# Reading a nanobody interface on glutathione peroxidase

Our target was a glutathione peroxidase from Bacteroidota: MKTLLLAALFSTFLFNTPTIYELKTNSIEEGKQINFSDYKGKKILIVNTACKSPYTFQIEAMQQLYSAYREKLVVIAFPAGNDFGDQELKTNKQIQAFFRDSYGATFPITEQTTVKGTNCHPVFQYLIEEAKKMAVTEPVKWNFTKFLLDENGQLIKVFPADISPLSPDITSLLNNTKQPWSLD

The starting binder was a nanobody of 123 residues: QVQLVETGGGLVQAGGSLRLSCVASGGTFRSGFHGWFRQAPGKERDFVAGIDLLFGIEYYQDSVKGRFTISRDNAKNTVYLQMNSLKPEDTAVYYCKARFRSKNSDDGPVFVWGRGTLVTVSS

Modelled complex:
Amino acid sequence: MKTLLLAALFSTFLFNTPTIYELKTNSIEEGKQINFSDYKGKKILIVNTACKSPYTFQIEAMQQLYSAYREKLVVIAFPAGNDFGDQELKTNKQIQAFFRDSYGATFPITEQTTVKGTNCHPVFQYLIEEAKKMAVTEPVKWNFTKFLLDENGQLIKVFPADISPLSPDITSLLNNTKQPWSLD
Amino acid sequence: QVQLVETGGGLVQAGGSLRLSCVASGGTFRSGFHGWFRQAPGKERDFVAGIDLLFGIEYYQDSVKGRFTISRDNAKNTVYLQMNSLKPEDTAVYYCKARFRSKNSDDGPVFVWGRGTLVTVSS
């Protein structure tokens, strides 16, 4: 029995639905990577963001959530405002400055990408397929859709744009022993 | 002492206009987001309009687009909300939110809420 044959069968079995932890993406910070395997053991909140959306004010709430739950949670922004009209800044440097300087955000941010359609970012391809298994057939309907993954990288809930990152709908799933009292 | 004070609220007939002002004291507005939110009785505080001073981007909820205009006077440290064609559903307490740096703080900028001003639109 050759080790290659066992590895091939194991790979095929393991990758019918690849895990988030096998994915990497470029950071908004030039020359840096975001490796999702670094977040094993934490919940992950993934948000497709925009700099020119009526919901852009939610970036502050994303930062408050991240700061309050840092030991249990990572928040990751995917700038993709142009998927819903012309709602994104033109360059990664402008997007980076917007998050870091206008909002003081410290959570990881990917480089500008697309998050819907057949050829969208691989992380969103994964999230969309996982959402379909939960009977959420069109999960990305607008900017600021939230995807909450558990500590094993499994999608547990999708939240629409009008749900604040600080909503009890989200914070209750982050362990109800602490509520951020500074919700707006 | 850091404060945001909203003025310009009141009672107005449907179709009328009001101009809200948000004045900062005890510090200076930082570059970044400044905006208006409103809370109707029994409802959550909801976004109305905003401006990002670093990039000059204006934001409007769909229900107020074309009727409300946000602006800033940098010399007066003031953000304005011009509200035209007011409707009874615009009735709410309006809150200013701004990015703010205290004169005497080593802390970075923070977001601060105003105390609110009541707008009542009668039918």

The site combined helical residues of the target (T56, F57, E60, Q94, A97, F98 and D101 to Y103) with loop residues (C51 to P54, L89 and G104). Numbering runs sequentially along each chain and follows no antibody scheme.

At the outset, the binder's F33, F37 and F47 gathered around the target's F57. In CDR2, the binder's D52 hydrogen-bonded to the target's S102, while its F55 and Y59 lay against the target's F98 and K52, respectively. From CDR3, K97 formed a salt bridge with the target's E60, and R99 reached the backbone of the target's D101.

Every structure here came from a model, and every binding effect was predicted from those structures, with nothing measured. Each variant was made from, and compared with, the best design up to that point, which I'll call the working design.

## 1. L54F

We begin in CDR2, where L54F gave a much poorer predicted binder. The leucine had only grazed the target's A97, D101 and S102, and with phenylalanine the model could not place the nanobody reliably. A rigid ring may have been too bulky so close to that helix, though there were no new contacts to check this against. The starting sequence remained the working design.

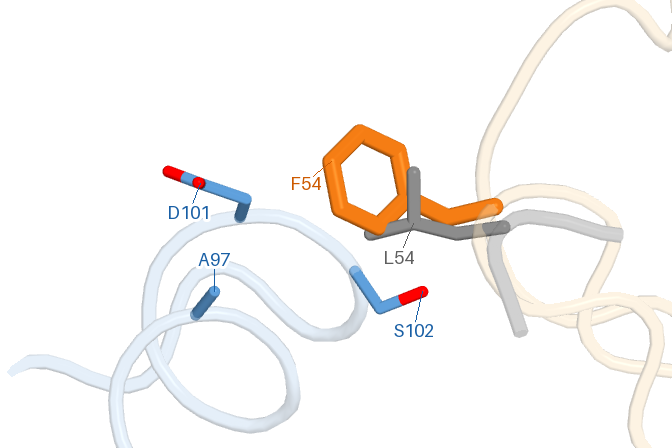
L54F beside the target's A97, D101 and S102, with the old side chain in gray, the new one in orange and target residues in blue. Here and below, any dashes link polar atoms that lie close in one sampled model; a bond that most other predictions lack is treated as absent in the text.

## 2. F33L and Y59N

Together, F33L in CDR1 and Y59N in CDR2 were predicted to stabilize the complex. Leucine at binder position 33 kept the phenylalanine's partners, the target's F57 and Y103. At position 59, tyrosine had hydrogen-bonded to the backbone of the target's C51 and rested against K52, S53 and T56. Asparagine gave up T56 but added a second backbone hydrogen bond, to S53.

An amide can both donate and accept hydrogen bonds, which suits an exposed loop backbone. The binder's I57 also picked up the target's L89 and F98. This comparison alone could not divide the credit, and both edits entered the working design.

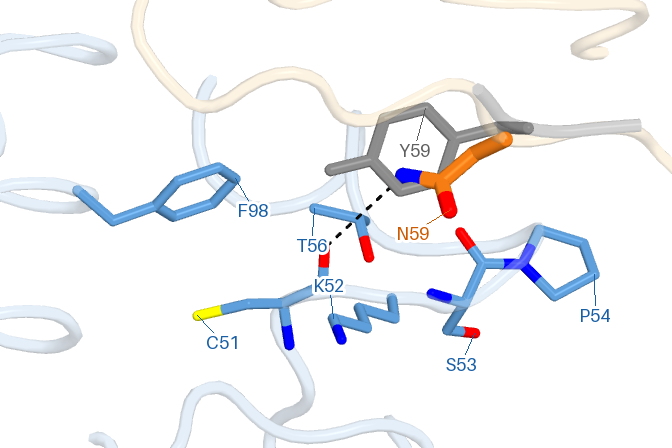
Y59N with the target's C51 to P54, T56 and F98.

## 3. I57Y

The CDR2 edit I57Y was predicted to be severely damaging. The binder's isoleucine had nestled against the target's L89 and F98, a natural hydrophobic match. With tyrosine, no trustworthy arrangement of the complex emerged. Perhaps the longer ring and its hydroxyl did not fit that space. Isoleucine stayed.

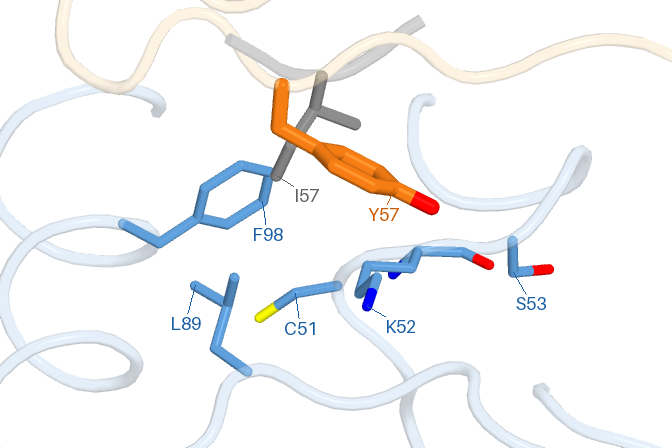
I57Y near the target's C51, K52, S53, L89 and F98.

## 4. N59Y

N59Y, which restored the original tyrosine while keeping the binder's L33, was expected to hurt a great deal. Tyrosine still bonded to the backbone of the target's C51 and regained T56, but it lost the S53 hydrogen bond and the contacts with K52 and S53. Elsewhere, the binder's L54 gained contact with the target's D101, while the binder's R99 lost its bond to that residue's backbone.

Notice that this variant isolated position 59. It suggested that asparagine had driven the earlier gain, probably by fitting the target's loop more closely. The working design kept N59.

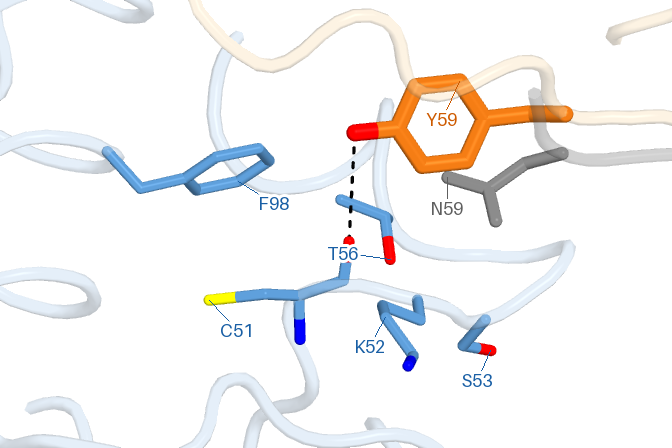
N59Y with the target's C51, K52, S53, T56 and F98.

## 5. L33P

Back in CDR1, L33P produced a better predicted binder. Proline held on to the target's F57 and Y103 and added S102. Meanwhile, the binder's I57 traded the target's L89 for K52.

Phenylalanine, leucine and proline had all reached the same two aromatic residues, so a large side chain was apparently unnecessary here. Proline's compact ring may have let the surfaces sit closer, and its restricted backbone may have steadied the loop. P33 was carried forward.

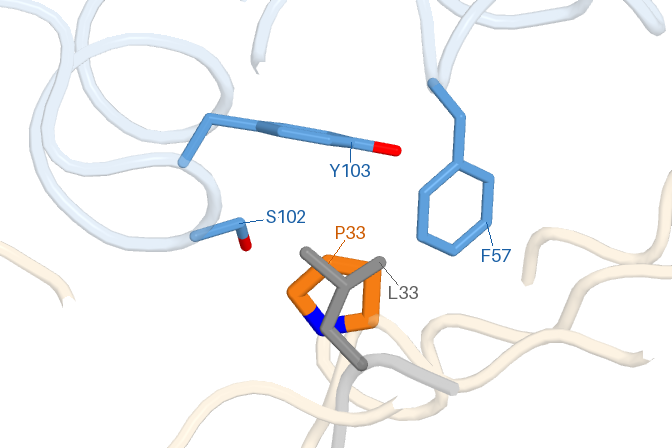
L33P against the target's F57, S102 and Y103.

## 6. R99L

R99L, in CDR3, was predicted to destabilize the complex strongly. In the working design, the arginine hydrogen-bonded to the backbone of the target's D101 and S102. Leucine made neither bond and leaned on the target's Y103 instead. The binder's R101 now reached the D101 backbone, and its I57 switched from the target's K52 to L89, but these changes did not compensate.

Backbone carbonyls near the end of a helix are good partners for arginine, and leucine had nothing to donate to them. That likely explained the loss, and R99 was retained.

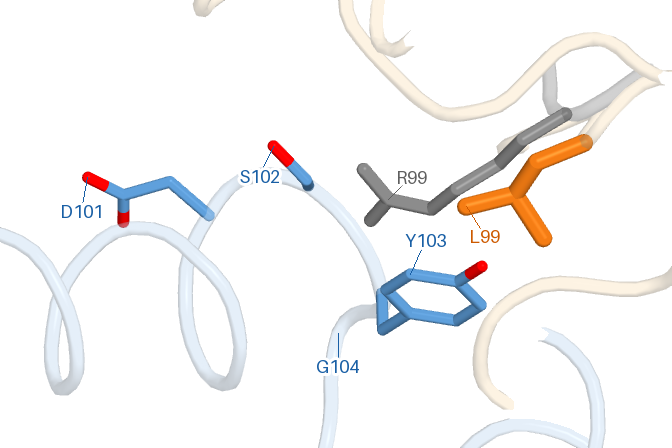
R99L beside the target's D101, S102, Y103 and G104.

## 7. F55K

With F55K in CDR2, the nanobody became a far poorer predicted binder. The phenylalanine had covered a largely nonpolar patch formed by the target's L89, Q94, A97 and F98. The lysine variant had no dependable modelled position on the target. A plausible reading is that this patch offered no way to satisfy a positive charge. The edit was dropped.

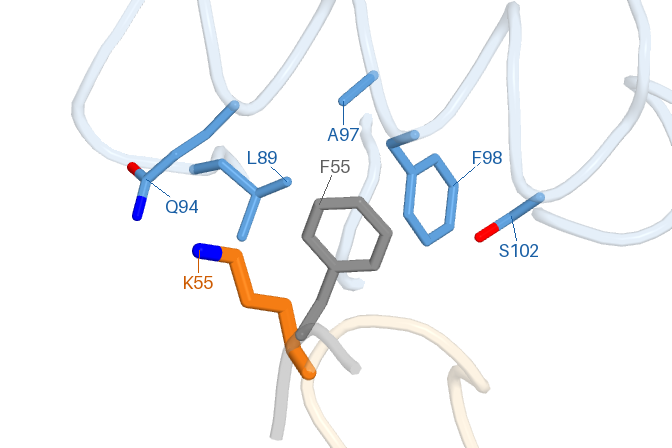
F55K, laid onto the earlier design's pose, with the target's L89, Q94, A97, F98 and S102.

## 8. G32R

The CDR1 edit G32R was expected to hurt. Glycine had made no consistent contact with the target, and arginine only brushed the target's S102. The binder's I57 moved from the target's K52 to L89, and its N59 gained a bond to the target's C51 backbone.

These contacts did not explain the decline. Glycine may have allowed a backbone shape that the loop needed next to P33, and it remained in the working design.

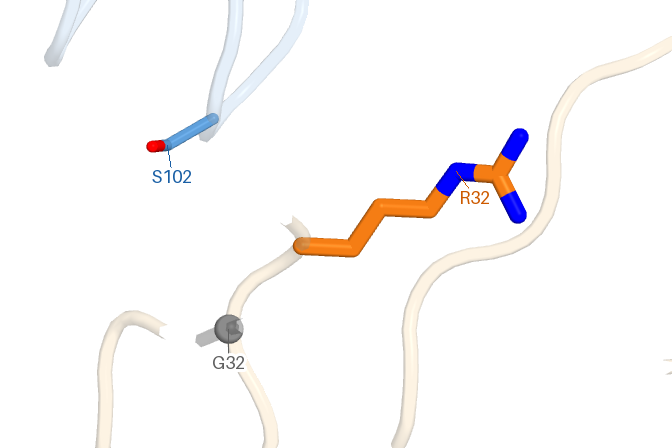
G32R near the target's S102.

## 9. G50I

G50I, at the base of CDR2, was predicted to destabilize the complex. The glycine had been just within reach of the target's F57, and isoleucine made firmer contact with that ring. However, the binder's N59 lost its hydrogen bond to the backbone of the target's S53. The branched side chain may have acted as a wedge, adding one contact while disturbing a more useful one. It was not kept.

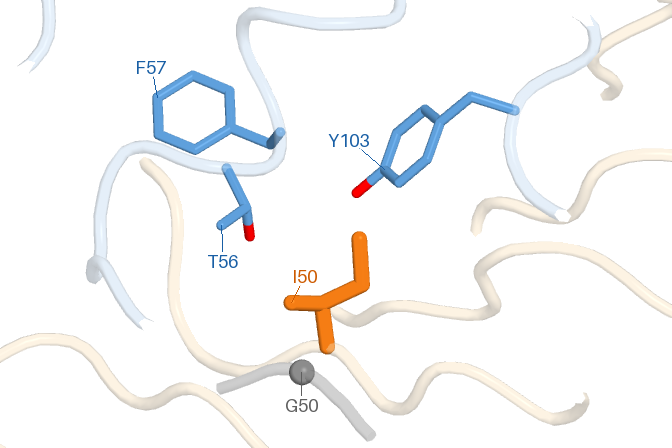
G50I with the target's T56, F57 and Y103.

## 10. F55T

F55T was predicted to be tolerated, with essentially no change. Where phenylalanine had spanned the target's L89, Q94, A97 and F98, threonine made only glancing contact with F98 and S102. The binder's I57 shifted from the target's K52 to L89, and its N59 bonded to the target's C51 backbone.

So the aromatic ring was dispensable, perhaps because neighbouring residues made up the difference. Set beside lysine, this suggested that a small, neutral side chain was much easier to accommodate than a long, charged one. With no gain, the working design kept F55.

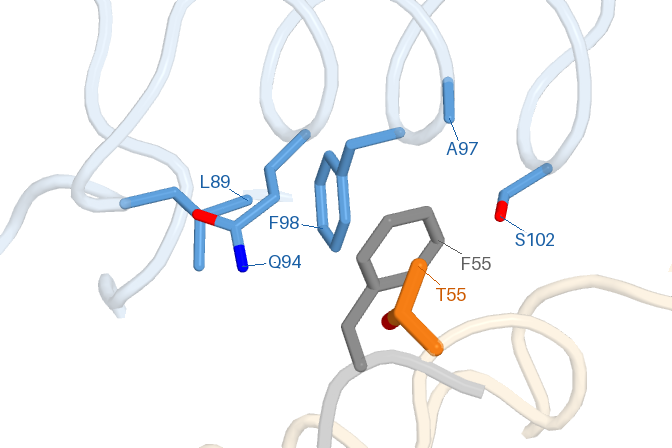
F55T with the target's L89, Q94, A97, F98 and S102.

## 11. D52P and P109F

Pairing D52P in CDR2 with P109F in CDR3 was predicted to be highly damaging. The binder's D52 had touched the target's F98 and hydrogen-bonded to S102, while its P109 had rested on the target's Y103 and G104. After both edits, the model could not settle on a complex.

Proline could not have reproduced the aspartate's side-chain bond, and it may also have bent CDR2. Still, either edit could have been responsible, and neither was carried forward.

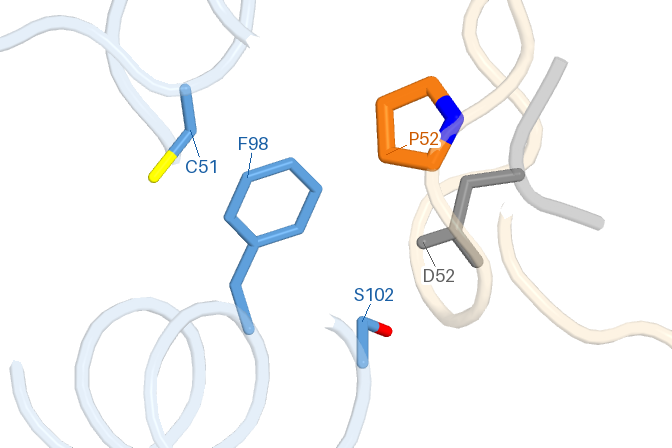
D52P, laid onto the earlier design's pose, with the target's C51, F98 and S102.

## 12. G50A

For G50A, predicted binding stayed about level. Alanine's methyl group turned glycine's faint contact with the target's F57 into a definite one, and the binder's I57 gained the target's L89. Unlike isoleucine, alanine left the bond between the binder's N59 and the target's S53 intact. There seemed to be room for a methyl group but no reward for it, so glycine stayed.

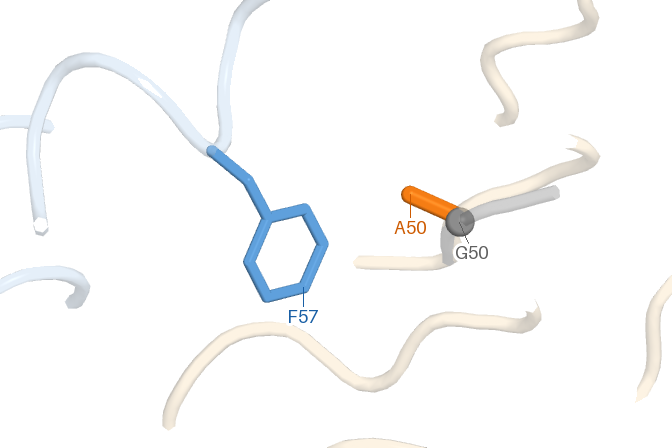
G50A next to the target's F57.

## 13. N59L

N59L made a poorer predicted binder. Asparagine had lain along the target's K52 and S53 and hydrogen-bonded to the S53 backbone, whereas leucine kept only the K52 contact.

This was a useful comparison, because the two side chains are similar in size and shape. Both leucine and tyrosine missed the S53 bond, and both fared worse, which pointed to the amide's polar fit as the important feature. The working design was unchanged.

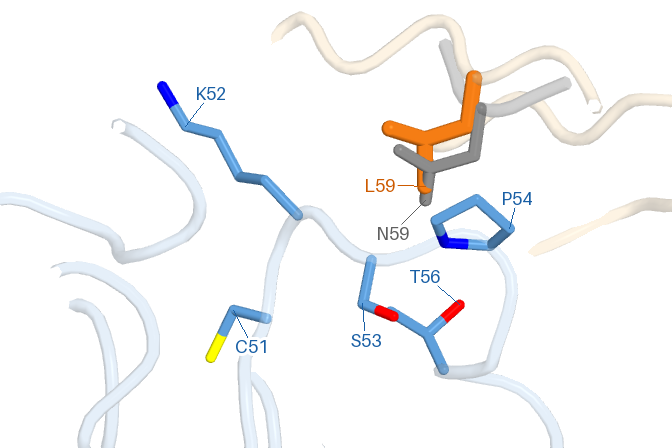
N59L with the target's C51 to P54 and T56.

## 14. P109Y

The CDR3 edit P109Y was expected neither to help nor to hurt. Proline's contacts with the target's Y103 and G104 disappeared, and tyrosine found no lasting partner, although the binder's I57 gained the target's L89. The proline's contacts therefore seemed to matter little.

Tolerance of an aromatic residue here also cast suspicion on D52P in the earlier pair, though tyrosine is not phenylalanine and D52P was not tested alone. P109 was left in place.

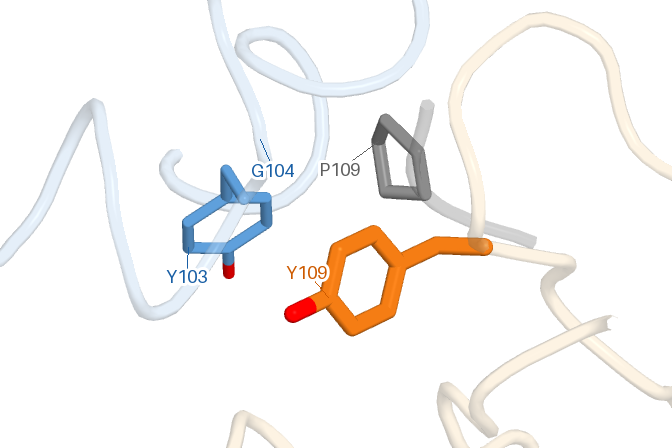
P109Y near the target's Y103 and G104.

## 15. R30S

R30S, in CDR1, had no appreciable effect on predicted binding. Neither arginine nor serine maintained contact with the target. Removing a positive charge at this position appeared to cost nothing, as one might expect outside the interface. The working design kept R30.

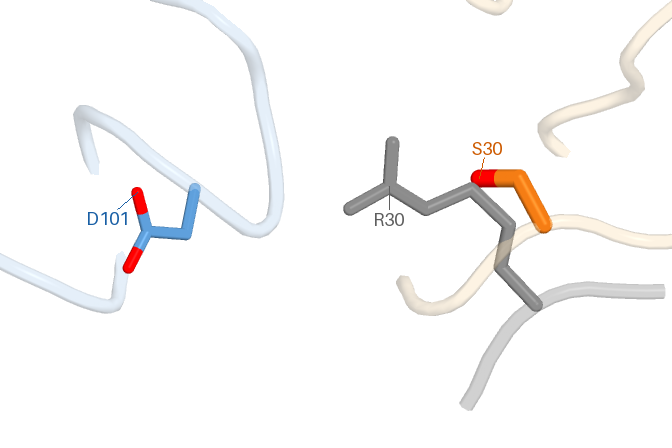
R30S with the target's D101.

## 16. R99Y

R99Y was expected to hurt badly. Like leucine before it, tyrosine lay against the target's Y103 and lost the arginine's hydrogen bonds to the D101 and S102 backbone. A new bond from the binder's N59 to the target's T56 did not offset this.

Tyrosine can donate a hydrogen bond, but its rigid ring presumably could not deliver the hydroxyl to the right place. Arginine's reach, charge and multiple donors seemed better suited, and it stayed.

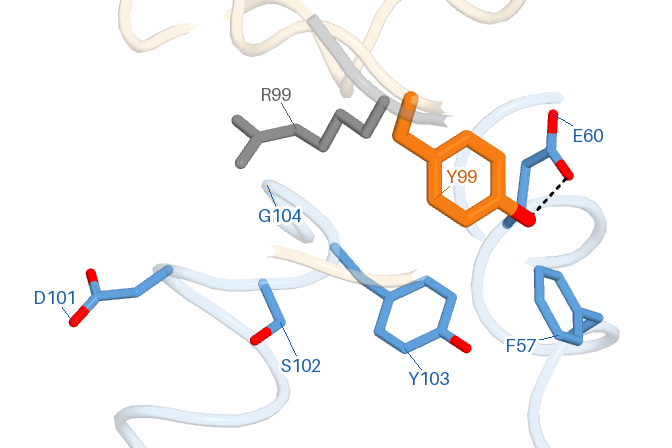
R99Y among the target's F57, E60 and D101 to G104.

## 17. F55I

F55I was predicted to be advantageous. Isoleucine kept the phenylalanine's contacts with the target's L89, A97 and F98 and let go of the polar Q94. The binder's L54 gained the target's D101, its N59 bonded to the target's C51 backbone, and its I57 lost the target's K52.

Consider the whole series at this position. Lysine was predicted to be damaging, threonine matched phenylalanine, and isoleucine surpassed it. A compact, branched side chain may have let CDR2 settle more comfortably, with isoleucine also preserving the hydrophobic contact that threonine largely gave up. I55 joined the working design.

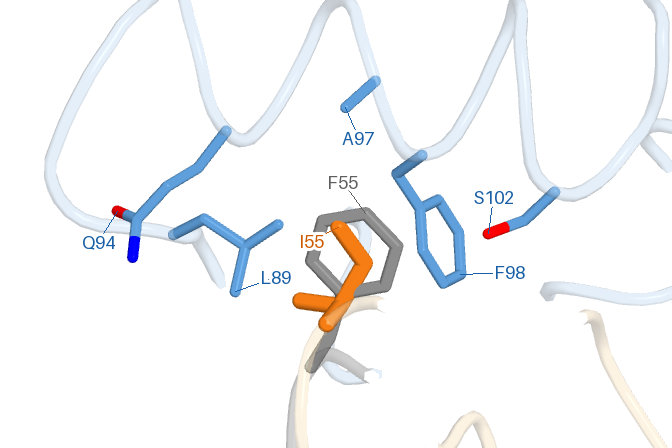
F55I with the target's L89, Q94, A97, F98 and S102.

## 18. G32L and D107Y

Combining G32L in CDR1 with D107Y in CDR3 gave a much poorer predicted binder. In the working design, the binder's G32 only skimmed the target's S102, and its D107 had no regular partner on the target. The variant yielded no convincing bound structure.

Such sparse contacts could not account for the result. A disturbed CDR1 would fit the earlier decline with G32R, but D107Y could also have been responsible. Both edits were discarded.

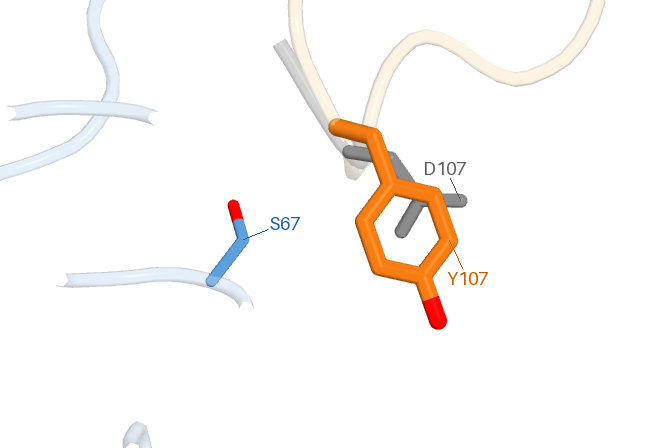
D107Y, laid onto the earlier design's pose, with the target's S67.

## What this target wants from a binder

The best design overall came from variant 17 and differed from the start by F33P, F55I and Y59N. It was a far better predicted binder than the starting nanobody, and its interface was modelled with confidence.

Its sequence was: QVQLVETGGGLVQAGGSLRLSCVASGGTFRSGPHGWFRQAPGKERDFVAGIDLLIGIENYQDSVKGRFTISRDNAKNTVYLQMNSLKPEDTAVYYCKARFRSKNSDDGPVFVWGRGTLVTVSS

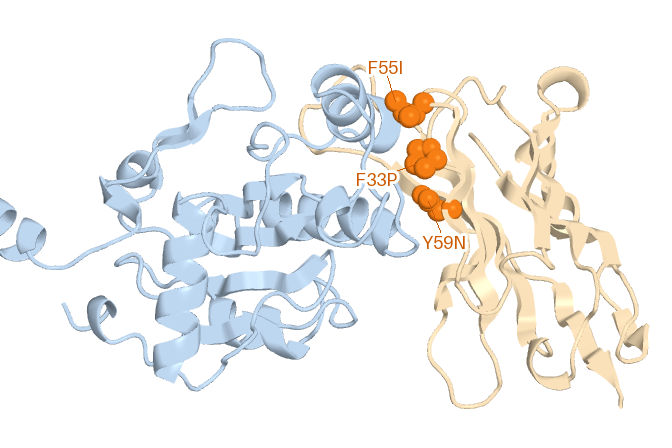
The final complex, with the target in pale blue, the binder in pale orange and the side chains that differ from the start as orange spheres.

The predictions favored compact nonpolar side chains against the target's hydrophobic surfaces: proline at binder position 33 for the target's F57 and Y103, and isoleucines at 55 and 57 for the target's L89 and F98. The binder's F37, F47 and F111 also surrounded the target's F57, and its K97 paired with the target's E60, although none of these four was edited.

Where the target exposed its backbone, the predictions favored well-placed polar groups: asparagine at binder position 59 for the target's C51 and S53, and arginine at 99 for the target's D101. The binder's D52 kept its bond to the target's S102 and looked worth preserving, on less direct evidence.

They argued against aromatic rings at binder positions 54 and 57, lysine at 55, and leucine or tyrosine at 59 and 99. Glycine was the safest choice at 32, position 50 tolerated alanine but not isoleucine, and positions 30 and 109 showed some latitude. Overall, the predictions favored a close fit that preserved the backbone hydrogen bonds over added bulk.